# Nanobody mutations against an SB domain-containing protein

## The starting design

The target is an SB domain-containing protein from Pentapetalae, possibly a single domain of it, and the binder is a nanobody (VHH). All structures and binding effects here are predictions from computer models, not measurements.

Target sequence: MLSEQIGEVANAIKKMSQNQLDVAELYKEVMEIEGFDEATLAHAFDYLVDKERVAKAFIVKSVKLKKLWLEDFLNRRESGY

Starting nanobody: QVQLVESGGGLVQPGGSLRLSCAASGFTFDVLLMSWVRQAPGEGFEWVSSILRSGRTYDGDSAKGRFTTSRDDAKNTLYLQMSNLQPEDTGVYYCATEYYDDDDLFETSWGQGTQVTVSS

Residues are numbered sequentially along each chain, not by an antibody scheme. The nanobody lies against a largely helical surface. Its CDR3 residues Y100, F106 and T108 reach target D72, W69 and V54, while framework W110 rests on target R53, K56 and A57. Binder L33, W47 and Y58 gather around target L65. Salt bridges link binder E98 to target K61, and binder D30 and D104 to target R76. Each round mutates the best design so far, called the parent.

## Round 1: F106V/E107Y

In CDR3, F106 sits against target V54 and W69, while E107 only grazes target K51, R53 and V54. The variant underperforms the parent in silico by a wide margin. It cannot be placed on the target reliably. Valine may be too short to reach W69, but the lost charge at 107 could also matter.

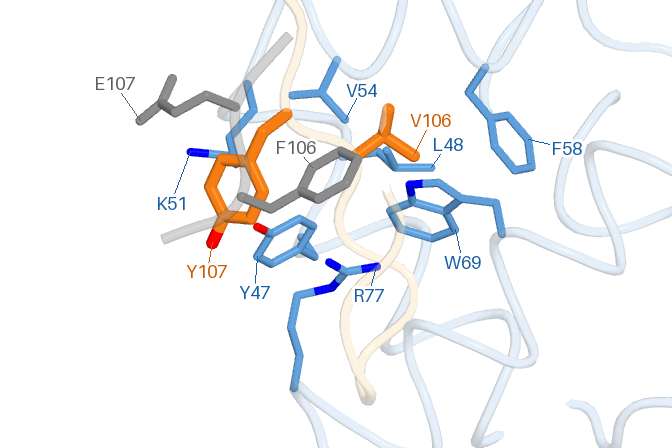
F106V/E107Y overlaid on the parent's pose, with old side chains gray, new ones orange and target residues, including K51, V54 and W69, blue. Here and below, any dashes link polar atoms that lie close in one sampled model; the text goes by what most predictions agree on, which may be fewer bonds.

## Round 2: S50T/T108I

CDR2 residue S50 brushes target L65. T108 lies against target R53 and V54 and makes a backbone hydrogen bond to R53. With both replaced, the modelled interaction gets much weaker. No dependable pose emerges, and since both side chains grow, crowding at either site is possible.

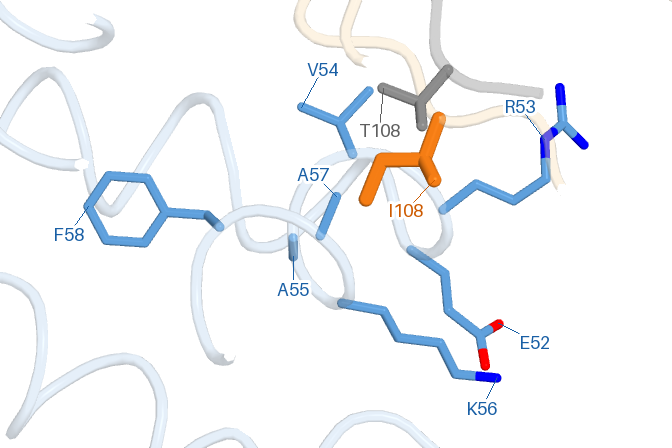
T108I near target R53, V54 and A57, overlaid on the parent's pose.

## Round 3: Y100E/D104W/F106W/T108Y

Binder Y100 hydrogen-bonds to target D72 and leans on D72 and R76, and D104 pairs with R76. F106 and T108 share target V54. This CDR3 variant strongly underperforms in silico. Its placement is uncertain, perhaps because it adds considerable bulk, removes a salt bridge and puts an acid beside target D72.

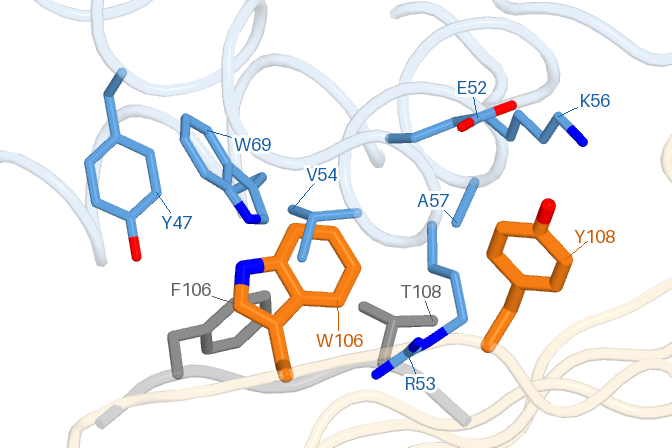
T108Y and F106W on the parent's pose, near target R53, V54 and W69.

## Round 4: D104E/F106I

These mutations lengthen the binder acid that pairs with target R76 and replace the ring touching target V54 and W69. The modelled interaction weakens sharply, and no convincing complex forms. Charge and hydrophobicity are conserved, which suggests that reach or shape matters at one or both positions.

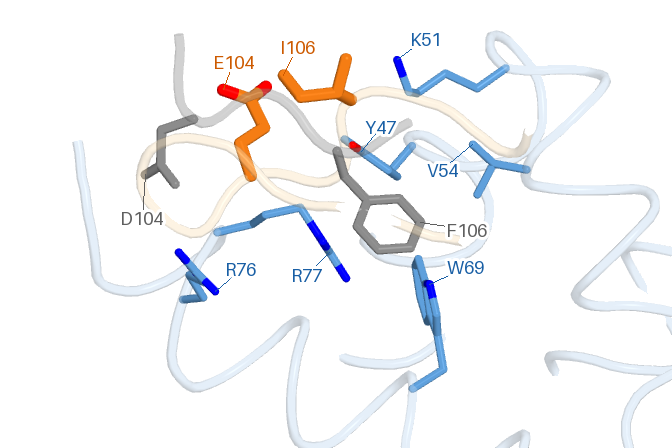
F106I and D104E on the parent's pose, near target V54, W69 and R76.

## Round 5: L32F/Y58F/F106W/T108V

CDR1 residue L32 contacts target D72 and CDR2 residue Y58 contacts target L65, while F106 and T108 flank target V54. In silico, the variant falls far below the parent. It has no settled pose. Two side chains grow and two lose hydroxyl groups, and these effects cannot be separated.

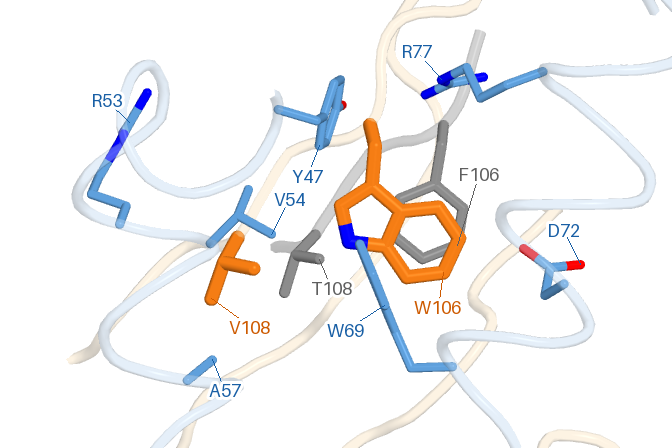
F106W and T108V near target R53, V54 and W69.

## Round 6: Y58Q/F106W/E107L/T108L

Binder Y58 covers target L65, and the CDR3 stretch from F106 to T108 runs past target R53, V54 and W69. The result is a much weaker modelled interaction, with no trustworthy binding geometry. Glutamine may cover L65 poorly, and the enlarged CDR3 side chains may not fit.

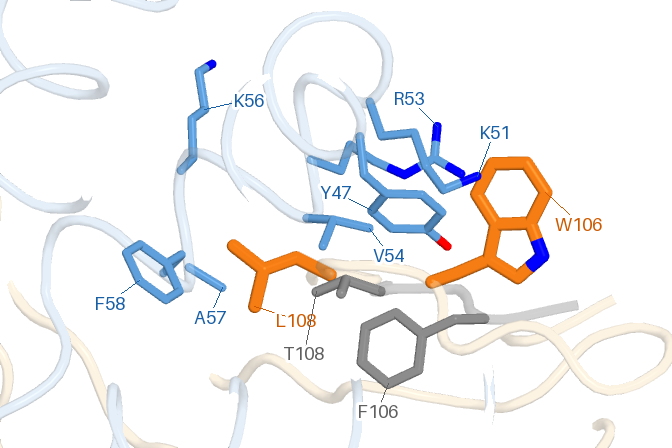
F106W and T108L on the parent's pose, near target Y47, R53 and V54.

## Round 7: Y100R

This single mutation replaces the binder tyrosine that hydrogen-bonds to target D72 and rests against R76. It underperforms heavily in silico, leaving the nanobody's position unresolved. Arginine might complement D72, but in this parent's pose it would also approach the positive R76, a possible source of the penalty.

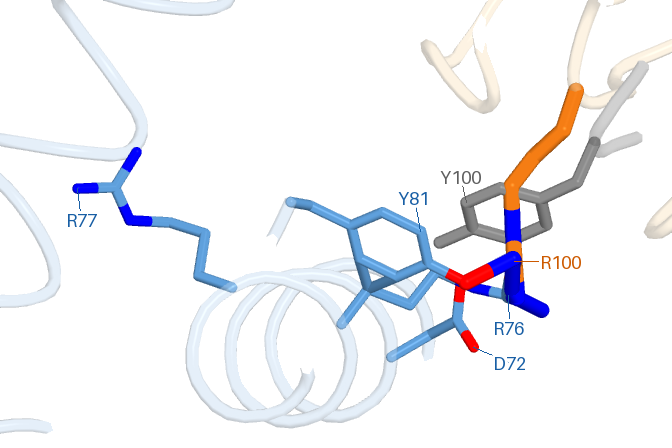
Y100R near target D72, R76 and R77.

## Round 8: Y100Q/F106W

Binder Y100 engages target D72 and R76, and F106 engages target V54 and W69. Here the modelled interaction gets far weaker, and the complex is poorly defined. Every variant carrying F106W has fared badly, consistent with an oversized ring, although tryptophan is never tested alone.

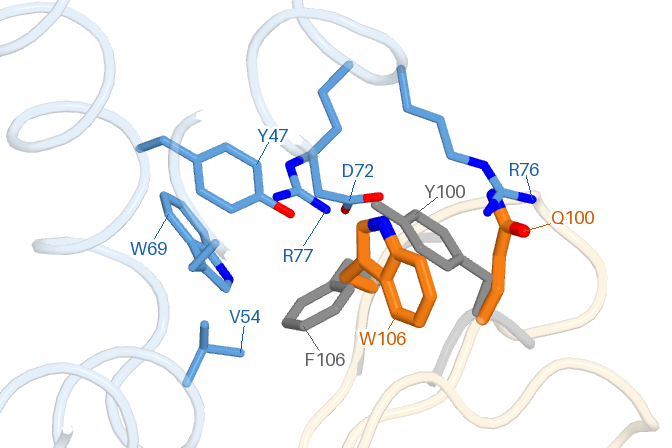
F106W and Y100Q on the parent's pose, near target W69, D72 and R76.

## Round 9: Y58L/Y100H/D104Y/F106L

The binder residues replaced touch target L65 (Y58), D72 and R76 (Y100), R76 (D104), and V54 and W69 (F106). The variant underperforms in silico, plainly but less severely than the earlier ones. It too lacks a reliable pose, so contacts cannot show which mutation hurts or whether any helps.

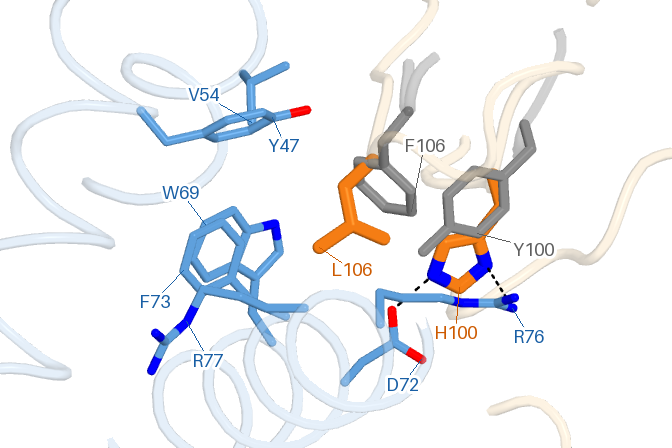
F106L and Y100H near target W69, D72, F73 and R76.

## Round 10: F106E

An acid replaces the binder ring that lies against target V54 and W69. The modelled interaction gets drastically weaker, and no credible pose remains. Burying a charge among hydrophobic side chains is costly, so position 106 probably needs a nonpolar residue.

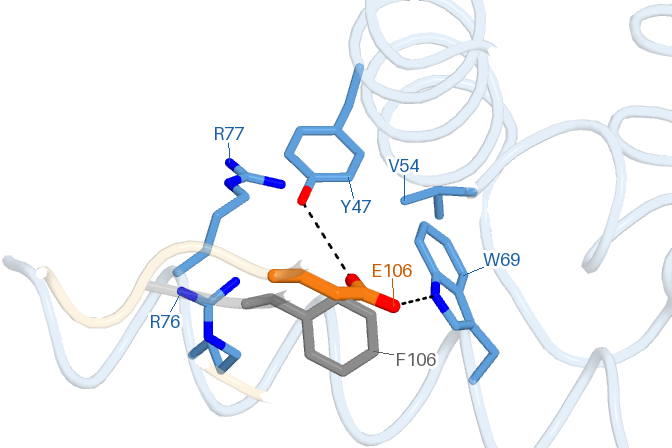
F106E near target Y47, V54 and W69.

## Round 11: M34E/Y100R

CDR1 residue M34 has no persistent target contact, whereas Y100 touches target D72 and R76. The pair plainly outperforms the starting design in silico and becomes the parent.

The pose shifts. Binder F106 leaves target V54 and gains D72 and F73, Y58 gains target K64, and the salt bridges from D30 and D104 to target R76 disappear. R100 only skims target D72, and E34 makes no lasting contact. Because Y100R alone does so poorly in round 7, M34E makes the difference on that background, perhaps by altering how the loops sit. The contacts do not reveal how, and M34E is not tested alone.

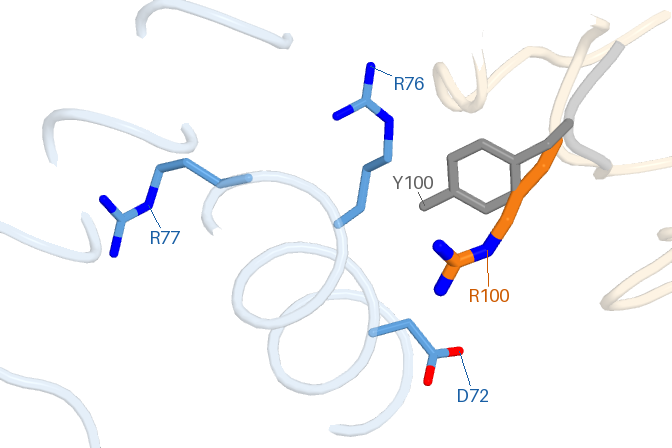
Y100R near target D72, R76 and R77.

## Round 12: F106L

Binder F106 now nestles among target Y47, W69, D72 and F73, with a backbone hydrogen bond to Y47. With leucine, the modelled interaction gets much stronger, and the mutation is carried forward.

L106 keeps the same partners and the hydrogen bond, so the contacts alone do not explain the gain. A smaller, flexible hydrophobic side chain may fit this aromatic pocket more comfortably. The same mutation appears in the weaker round 9 variant, but on a different parent and with other changes.

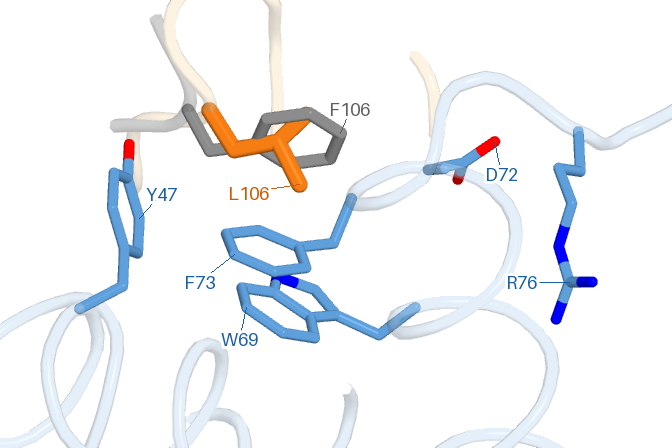
F106L near target Y47, W69, D72 and F73.

## Round 13: L33I/S50R/L52P/Y58L

Binder L33 and Y58 both contact target L65, with Y58 also reaching K64. S50 and L52 lightly touch target L65 and L68, respectively. The variant underperforms badly in silico and finds no clear pose. Proline may distort CDR2, arginine may suit the leucine patch poorly, and Y58L removes a broad ring.

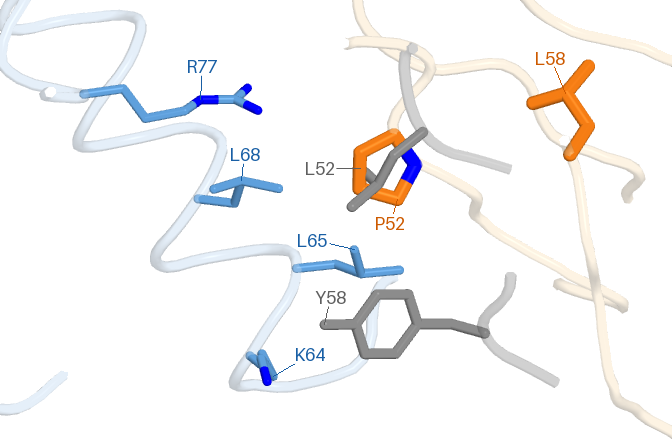
Y58L and L52P on the parent's pose, near target K64, L65 and L68.

## Round 14: S50G/E98Q/L105F/T108N

Binder E98 forms a salt bridge with target K61, and T108 rests on target V54. S50 and L105 have marginal contact with target L65 and Y47, respectively. A large loss in the modelled interaction follows, with no dependable placement. Neutralizing the partner of K61 is a plausible cause, though it is not isolated.

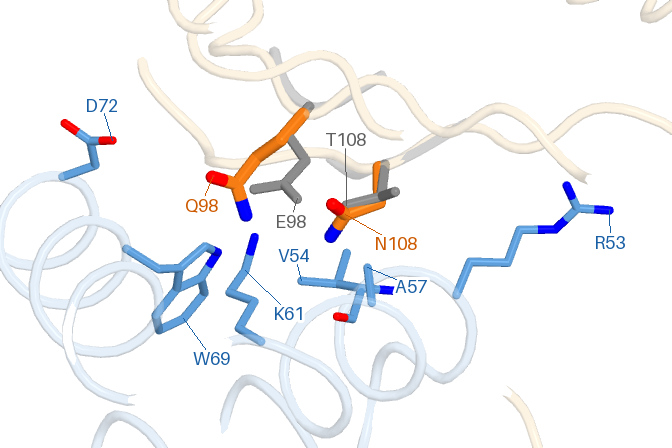
E98Q and T108N on the parent's pose, near target V54 and K61.

## Round 15: L52R/R53S/E98D/L105E

In CDR2, L52 grazes target L68, and the binder's R53 has no regular target partner. In CDR3, E98 pairs with target K61 and L105 brushes target Y47. This combination plainly outperforms the parent in silico, and all four mutations are kept.

Binder R52 forms a salt bridge with target D72, E105 forms one with target K51, and D98 preserves the link to K61. S53 still has no consistent contact. Binder V37 also gains target V60, and Y58 gains L68. Turning marginal hydrophobic contacts into charge pairs probably helps, but no single mutation can be credited.

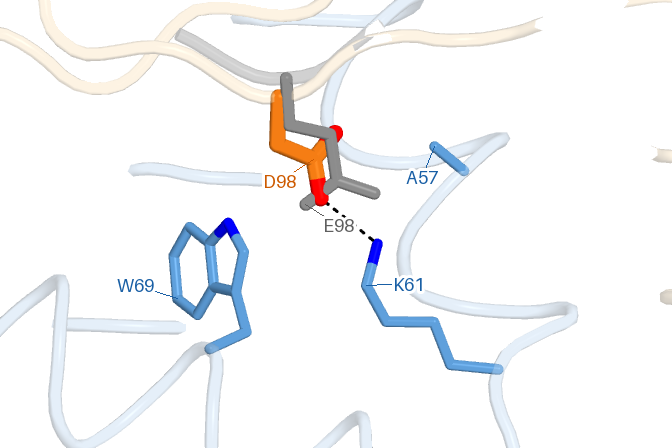
E98D near target A57, K61 and W69.

## Round 16: L33K/R100A

Binder L33 lies against target L65, and R100 now hydrogen-bonds to the backbone of target D72. The modelled interaction becomes far weaker, so the parent is retained.

K33 still touches L65 but brings a positive charge close to target K61. A100 loses the hydrogen bond and contacts target R76. Binder V37 loses target V60, while D30 and D104 regain R76 and R52 gains L68. Repulsion and the missing hydrogen bond probably outweigh these additions, in unknown proportions.

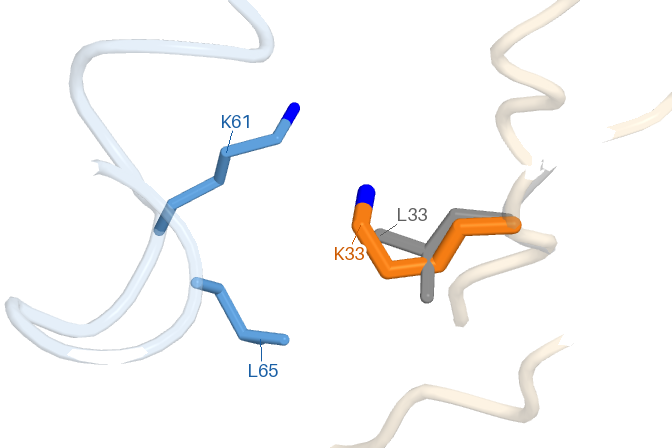
L33K near target K61 and L65, with the parent overlaid on the variant's pose.

## The final design

The best design is the round 15 variant, M34E/L52R/R53S/E98D/Y100R/L105E/F106L. It far outperforms the starting nanobody in silico, and its interface is predicted with confidence.

Final nanobody: QVQLVESGGGLVQPGGSLRLSCAASGFTFDVLLESWVRQAPGEGFEWVSSIRSSGRTYDGDSAKGRFTTSRDDAKNTLYLQMSNLQPEDTGVYYCATDYRDDDDELETSWGQGTQVTVSS

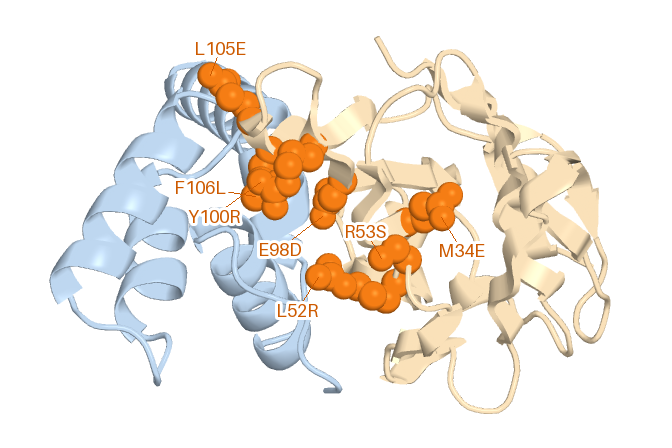
The whole final complex, with the target pale blue, the binder pale orange and side chains that differ from the start as orange spheres.

## What the target wants from a binder

The predictions favor nonpolar contacts edged by complementary charges. The clearest preference is at binder position 106, where leucine outperforms phenylalanine in the shifted pose, among target Y47, W69 and F73. Binder L33, V37, W47 and Y58 cover the target patch formed by V60, L65 and L68, while T108 and W110 hold the helix from target R53 to A57. These positions appear to suit their existing side chains, though none is varied alone.

Around them, the models favor acids at binder 98, facing target K61, and at 105 and 107, facing target K51. Target D72 takes arginines at binder 52 and 100, the latter favored only with E34 present. Salt bridges to target R76 appear dispensable.

The predictions argue against a charge at binder 106 and, less directly, against tryptophan there, a positive residue at 33, a neutral one at 98 and larger side chains at 108. Most of these warnings come from combined mutations, and rounds 7 and 11 show that a mutation's predicted effect can depend on a residue with no steady target contact.